# Reading a nanobody interface on a bacterial thioesterase domain

The surface covered by this nanobody (VHH) belongs to a bacterial thioesterase domain-containing protein. It spans a helix near the N-terminus, the end of a second helix with its adjoining loop, and a stretch near the C-terminus. All structures and binding outcomes here come from computer prediction, not measurement.

Target sequence: MLSTEQMNAHTRNTLVGHLGIDFTVSEDGYVEATMPVDERTIQSYGYLHGGATIALAETVAGVGTFSIALPDKSCVGMQISASHISSARTGETVVAKGQIIHRGKSTHVWDVNVYAVDDNRLISTIRVTNAIVKNRNPSIFAE

Starting binder: EVQLVESGGGLVQAGGSLRLSCVASGIDLEVAAMAWYRQPPGNERDWVATIFFDLLWYADSVKGRFTVSRDNAKNTLYLQMNSLEPEDTATYYCWDKNRNIWGQGTLVTVSS

This is the structural model for those sequences.
Amino acid sequence: MLSTEQMNAHTRNTLVGHLGIDFTVSEDGYVEATMPVDERTIQSYGYLHGGATIALAETVAGVGTFSIALPDKSCVGMQISASHISSARTGETVVAKGQIIHRGKSTHVWDVNVYAVDDNRLISTIRVTNAIVKNRNPSIFAE
Amino acid sequence: EVQLVESGGGLVQAGGSLRLSCVASGIDLEVAAMAWYRQPPGNERDWVATIFFDLLWYADSVKGRFTVSRDNAKNTLYLQMNSLEPEDTATYYCWDKNRNIWGQGTLVTVSS
């Protein structure tokens, strides 16, 4: 598995860094990351945007699968299903806790639960499915 | 603009050595997941090696003969190929795994 320092360095100059996502735990099949609730991640009423929460969960599962598949395979997101349970307000921090629940040859399925850091309130529960693909026919990907 | 440019290919006799270079522009190789692939004539591209930070992986067919390295100051990826065999004949490509960007390739021909 990649270290949290490697995960953060790799994602710094992407949407992940733009949203303030910070990887804090990296273990085989288990990844945690935090995200602030601030002007980058709120919706128009000042609450954490449900889409930002989904981006956090996809990031945790995506980087987790990327770390497992790294040598000779690629991963792509297939499906995300999210249930938003509670809101979070500007000034809070949320933590996504991602656990791989199916580690197949063709698919990975992750359970990603998002909590408020200060009171451990469940913000969202999210299922992420990633496809594992071989790197074939590179010309399709060149353009 | 992101570009990868391979060089160093050529004709070499079996048992010989060759070093390929991949010069990157527009990306930082220090934090990129980079790979070498090869495409033998009339065949699909095969994975050769991957480098990410200090982690290295090799295909079984090249393990012990090929070495990947990176020079961060020159933003250049290298493939050192030793004990070359005719079956190593292929066009060699470097690949940015995350951005899905390929170089144009460099041809290596190993004569018996």

Numbering is sequential along each chain and follows no antibody scheme. Each step makes substitutions in the running best, initially the starting binder, and is compared with it.

## CDR2, CDR3 and the framework

Q: How does F52P, in CDR2, alter the way the binder recognises the target?

A: Predicted recognition worsens sharply. Binder F52 rests against target L2, H10, F66 and L70, whereas the proline variant cannot be placed reliably. Proline probably fails to fill this largely hydrophobic patch and may also distort the loop. F52 stays.

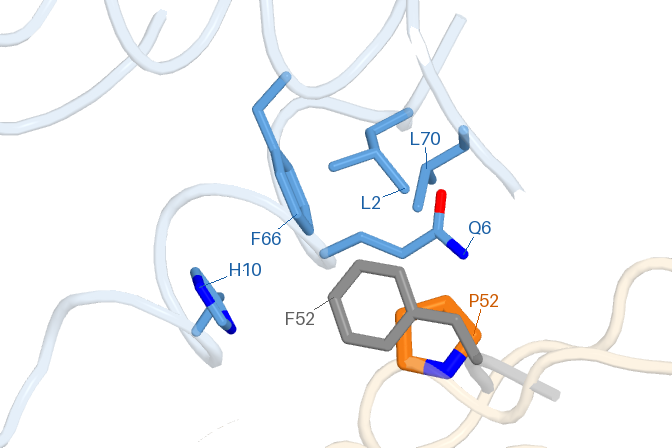
F52P near target L2, H10, F66 and L70, with the old side chain gray, the new one orange and target residues blue. Throughout, dashed lines are the polar contacts of just the one model drawn; the text goes by what most predictions agree on, which may be fewer bonds.

Q: Would K97Q with N98S, both in CDR3, be a step backward?

A: No, the pair is a predicted step forward and enters the running best. Like the lysine, binder Q97 touches target F66 and hydrogen bonds to the K73 backbone, but it gives up L70. Binder S98 keeps the hydrogen bond to target H10 without asparagine's packing against H10 and F66.

Elsewhere, binder V31 gains contact with target A9, and binder W47 loses its bond to the target P71 backbone. Smaller, neutral polar groups may fit more easily here, though neither substitution can be credited alone.

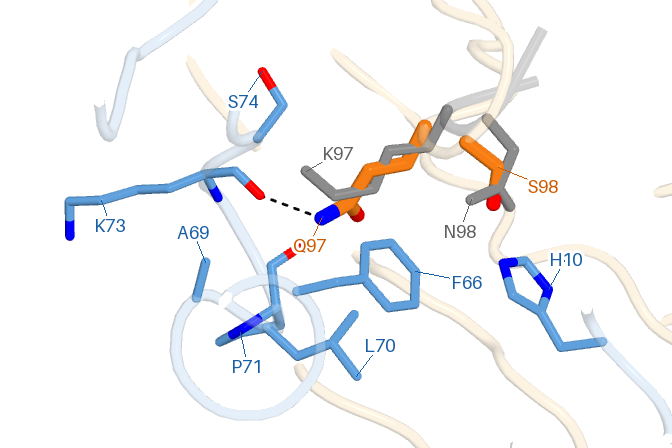
K97Q and N98S near target H10, F66, L70 and K73.

Q: Does Q97W, in CDR3, reduce the binder's affinity?

A: Yes, predicted affinity falls steeply. No dependable complex emerges to show what replaces the glutamine's contacts with target F66 and K73. The rigid indole may be too bulky to reach the same backbone partner. Q97 is retained.

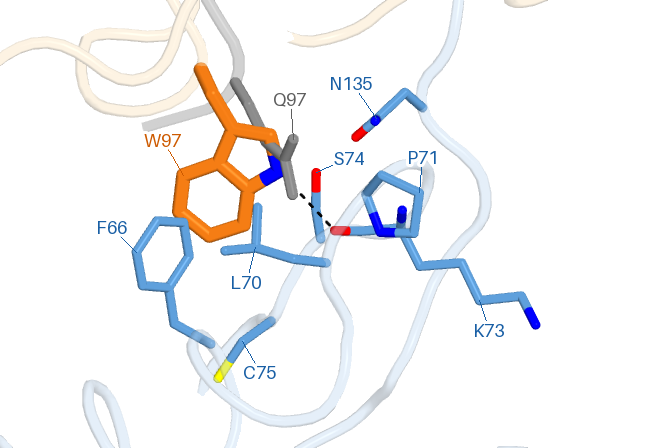
Q97W near target F66, K73 and N135.

Q: How do T50I in CDR2 and W95E in CDR3 alter recognition?

A: Modelled recognition becomes much worse, and the pair is dropped. Binder T50 touches target P71 and hydrogen bonds to its backbone, while binder W95 lies against target N135. The variant has no trustworthy placement. Isoleucine lacks the hydroxyl and glutamate swaps a broad ring for a charge, so either could be responsible.

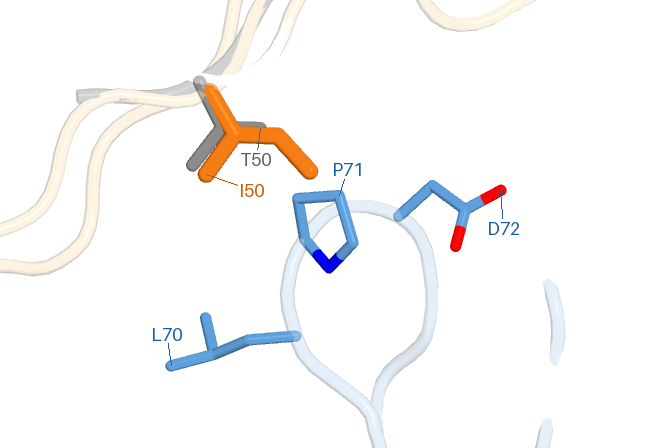
T50I, laid onto the earlier design's pose, near target L70, P71 and D72.

## Binder position 100 and CDR2

Q: Would N100H, in CDR3, set the binder back?

A: No, it is a computed advance and joins the running best. Binder N100 has no lasting target contact, but histidine both leans on and hydrogen bonds to target S74. Binder Q97 also gains a bond to target N135. The polar ring seems to reach a strand that asparagine leaves unused.

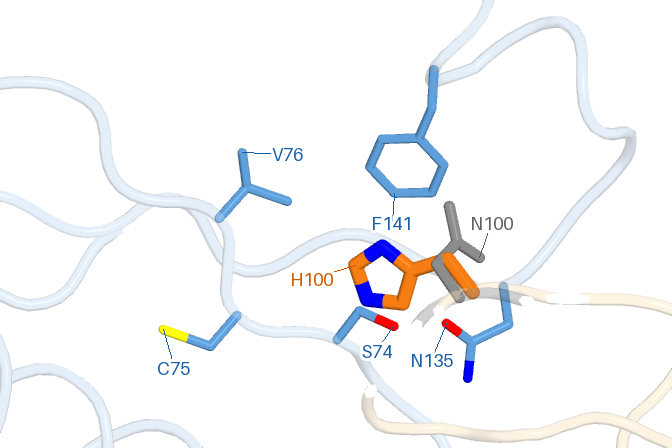
N100H near target S74, V76 and N135.

Q: Do L55K in CDR2 and H100N in CDR3 reduce affinity?

A: Yes, expected affinity drops greatly, so neither is kept. Restoring asparagine removes the contacts with target S74, and binder Q97 and W102 lose contacts with target N135. Binder L55 only grazes target L2 and Q6, and lysine grazes Q6 alone. Undoing the previous step plausibly contributes, but the new charge may too.

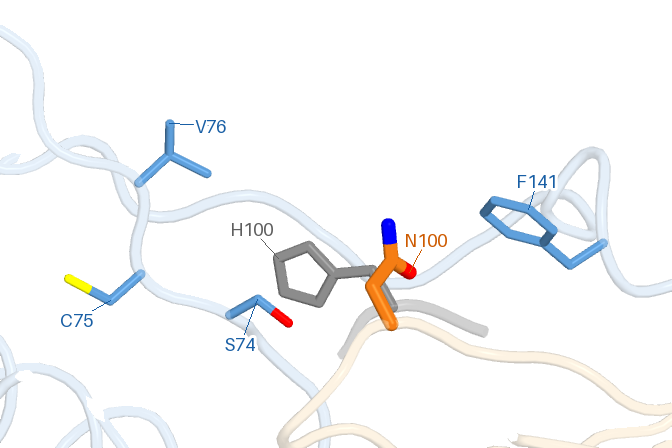
H100N near target S74, C75 and V76.

Q: How do F52M in CDR2 and H100G in CDR3 alter recognition?

A: Predicted recognition improves, making this the running best. Binder M52 keeps target L2, H10 and F66 but lets go of L70, and glycine gives up target S74. These losses do not explain the gain. Methionine's flexibility or glycine's backbone freedom might help, and the S74 contact appears dispensable in this combination.

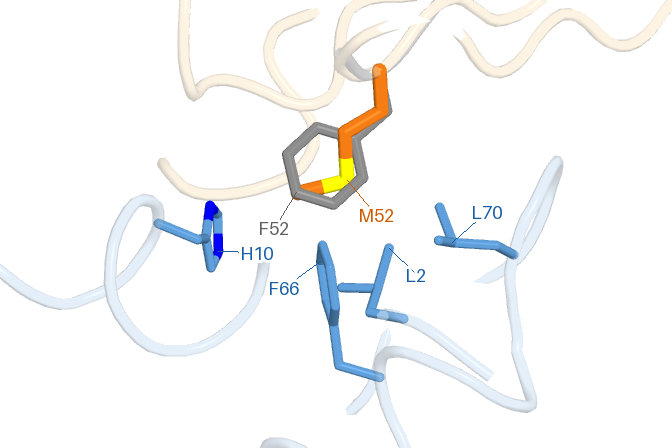
F52M near target L2, H10, F66 and L70.

## Around target H10, F66 and P71

Q: Would M52L, in CDR2, be a step backward?

A: Yes, modelled binding worsens and M52 stays. Leucine still meets target L2 and F66 but misses H10, perhaps because it is shorter and branched. Binder A33 gains contact with target F66, and binder D46 forms a salt bridge with target R136. However, binder R45 loses its packing against target N137, and binder W102 loses its bond to the R136 backbone.

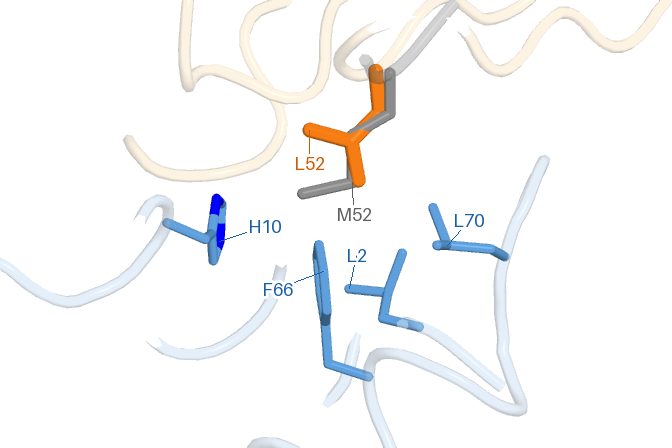
M52L near target L2, H10 and F66.

Q: Do F53D in CDR2 and Q97E in CDR3 lower affinity?

A: Yes, predicted affinity is far lower, and both are discarded. Binder F53 covers target Q6 and A9, while binder Q97 touches target F66 and bonds to K73 and N135. The variant's position is too uncertain to assign contacts. Aspartate removes a hydrophobic face and glutamate removes an amide hydrogen bond donor, so either may hurt.

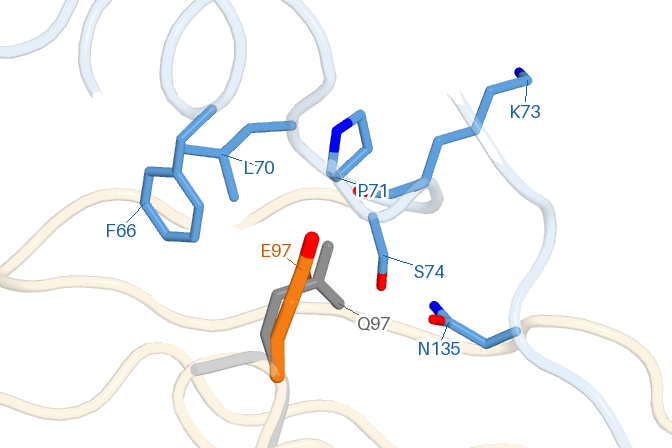
Q97E, laid onto the earlier design's pose, near target F66, K73 and N135.

Q: How does S98K, in CDR3, alter recognition?

A: Computed recognition deteriorates greatly. The serine's hydrogen bond to target H10 disappears, and lysine merely brushes target H10 and T14. Serine and the original asparagine both make that bond, suggesting that the site suits a short polar group. S98 remains.

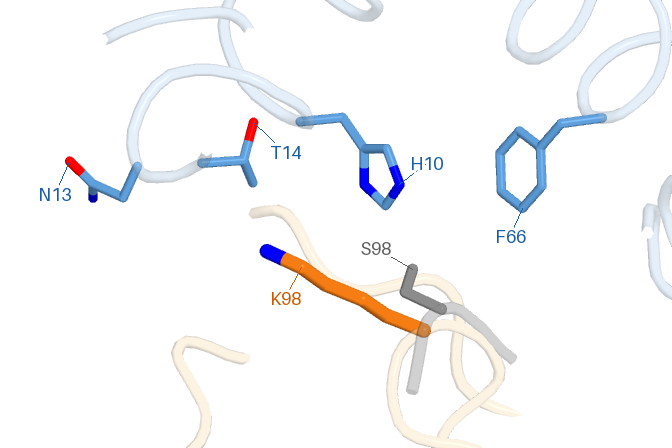
S98K near target H10, T14 and F66.

Q: Would W57V, in CDR2, move the binder backward?

A: Yes, a long way in the prediction. Binder W57 spreads across target L70 and P71, and with valine no convincing complex forms. Aromatic rings stack well against proline, and valine is probably too small to cover this loop. W57 is kept.

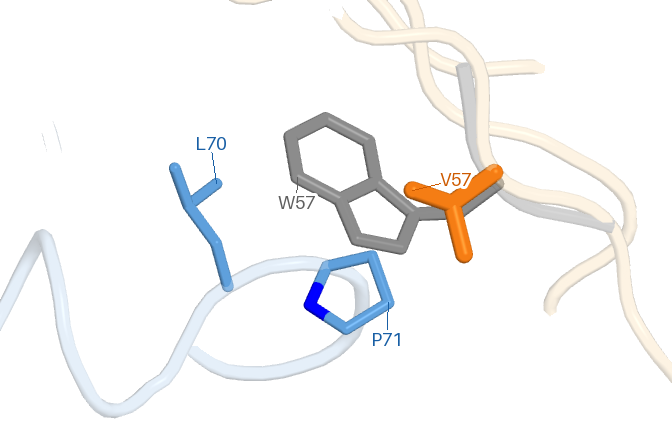
W57V near target L70 and P71.

## Facing the target's N-terminal helix

Q: Does D54Y, in CDR2, reduce affinity?

A: Yes, modelled affinity decreases, so D54 stays. The aspartate only skims target Q6, and tyrosine finds no stable partner. Binder Q97 also loses contact with target F66. An indirect shift is possible, but the local contacts explain little.

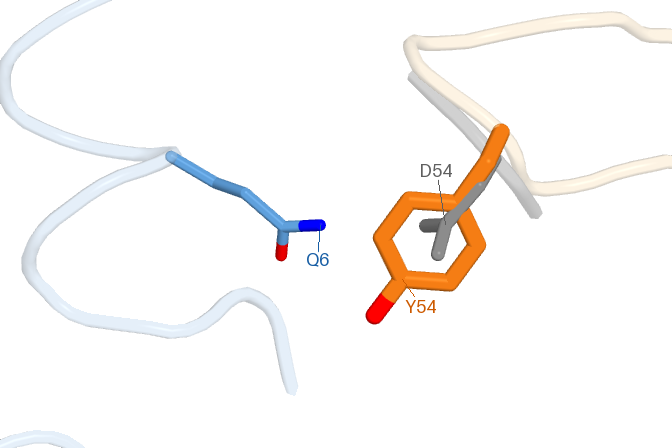
D54Y near target Q6.

Q: How do M52F and F53L, both in CDR2, alter recognition?

A: Predicted recognition is much poorer, and the pair is set aside. Binder F52 now meets target L2 and H10 but not F66, while binder L53 still covers target Q6 and A9. Binder V31 loses its backbone hydrogen bond to target H10. Phenylalanine reaches F66 in earlier designs, so the combination may seat the loop differently.

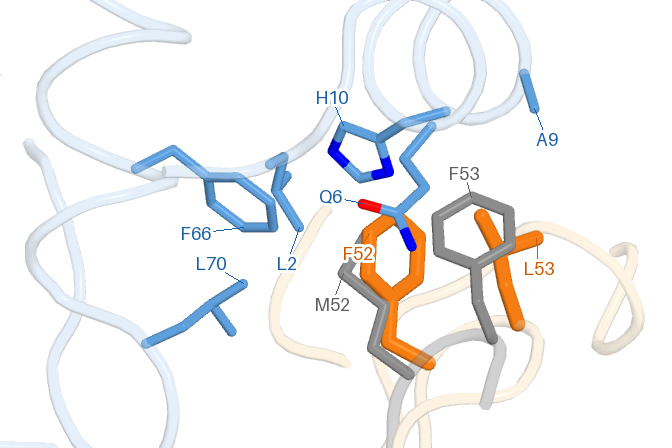
M52F and F53L near target L2, Q6, A9, H10 and F66.

Q: Would V31H in CDR1 with S98V in CDR3 be a step backward?

A: Yes, a large one by prediction, so neither is adopted. Binder V31 nestles against target A9 and H10 with a backbone bond to H10, whereas histidine hardly reaches them. Binder V98 touches target F66, but its side chain cannot hydrogen bond to H10. Binder R45 also loses packing against target N137. Both substitutions loosen the hold on H10, a likely cause.

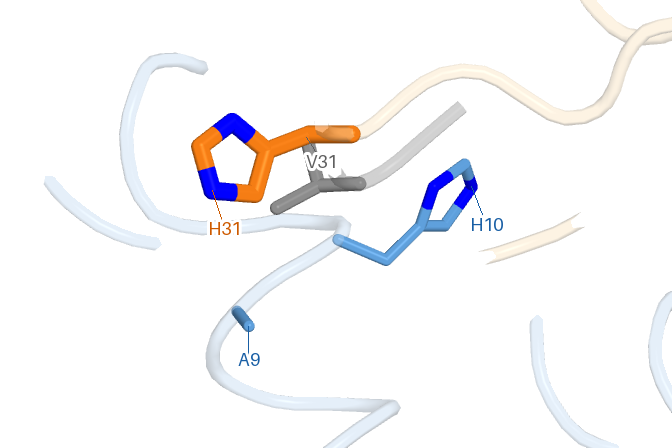
V31H near target A9 and H10.

Q: Do F53W and L55Y, both in CDR2, reduce affinity?

A: Yes, expected affinity falls heavily, and the running best stands. Binder F53 lies against target Q6 and A9, with binder L55 just skirting target L2 and Q6. The variant finds no reliable binding position. The larger rings may crowd the helix, though their effects cannot be separated.

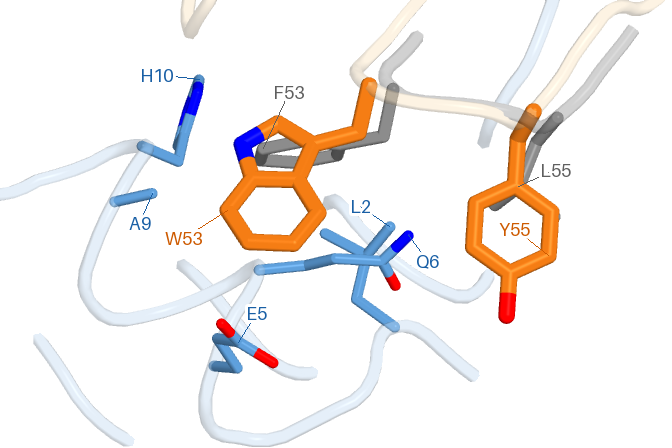
F53W and L55Y near target L2, Q6 and A9.

## The whole interface

The best design overall carries F52M, K97Q, N98S and N100G relative to the start. It is predicted to bind far better, and its interface is modelled with confidence.

Final binder: EVQLVESGGGLVQAGGSLRLSCVASGIDLEVAAMAWYRQPPGNERDWVATIMFDLLWYADSVKGRFTVSRDNAKNTLYLQMNSLEPEDTATYYCWDQSRGIWGQGTLVTVSS

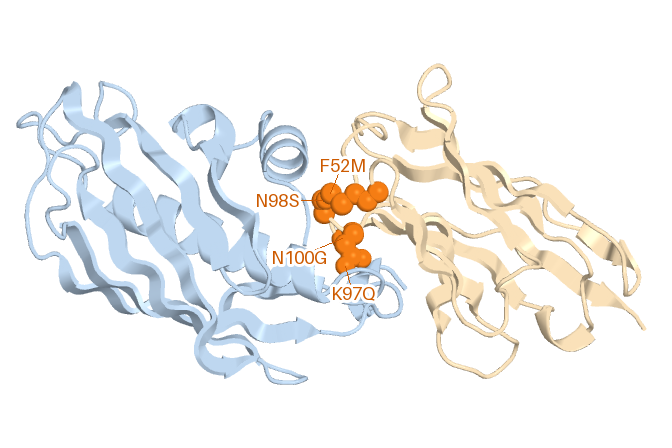
The final complex, with the target pale blue, the binder pale orange and side chains that differ from the start as orange spheres.

Around target L2, H10 and F66, the predictions favor a hydrophobic side chain at binder position 52 that reaches all of them, as methionine does. Target H10 also takes hydrogen bonds from the binder V31 backbone and a short polar residue, S98. Binder F53 covers target Q6 and A9, though it is never changed alone.

Along the central loop, the predictions favor the broad ring of binder W57 over target L70 and P71, and the neutral amide of binder Q97 linking target K73 and N135. Binder T50 and W47 support this loop, while binder Y37, R45, W95 and W102 hold the target stretch from N135 to P138. Binder position 100 needs no target contact in the final design.

The predictions argue against proline or leucine at binder position 52, tyrosine at 54, valine at 57, tryptophan at 97 and lysine at 98. Added acidic groups at 53, 95 and 97 also fare badly, though only in paired substitutions.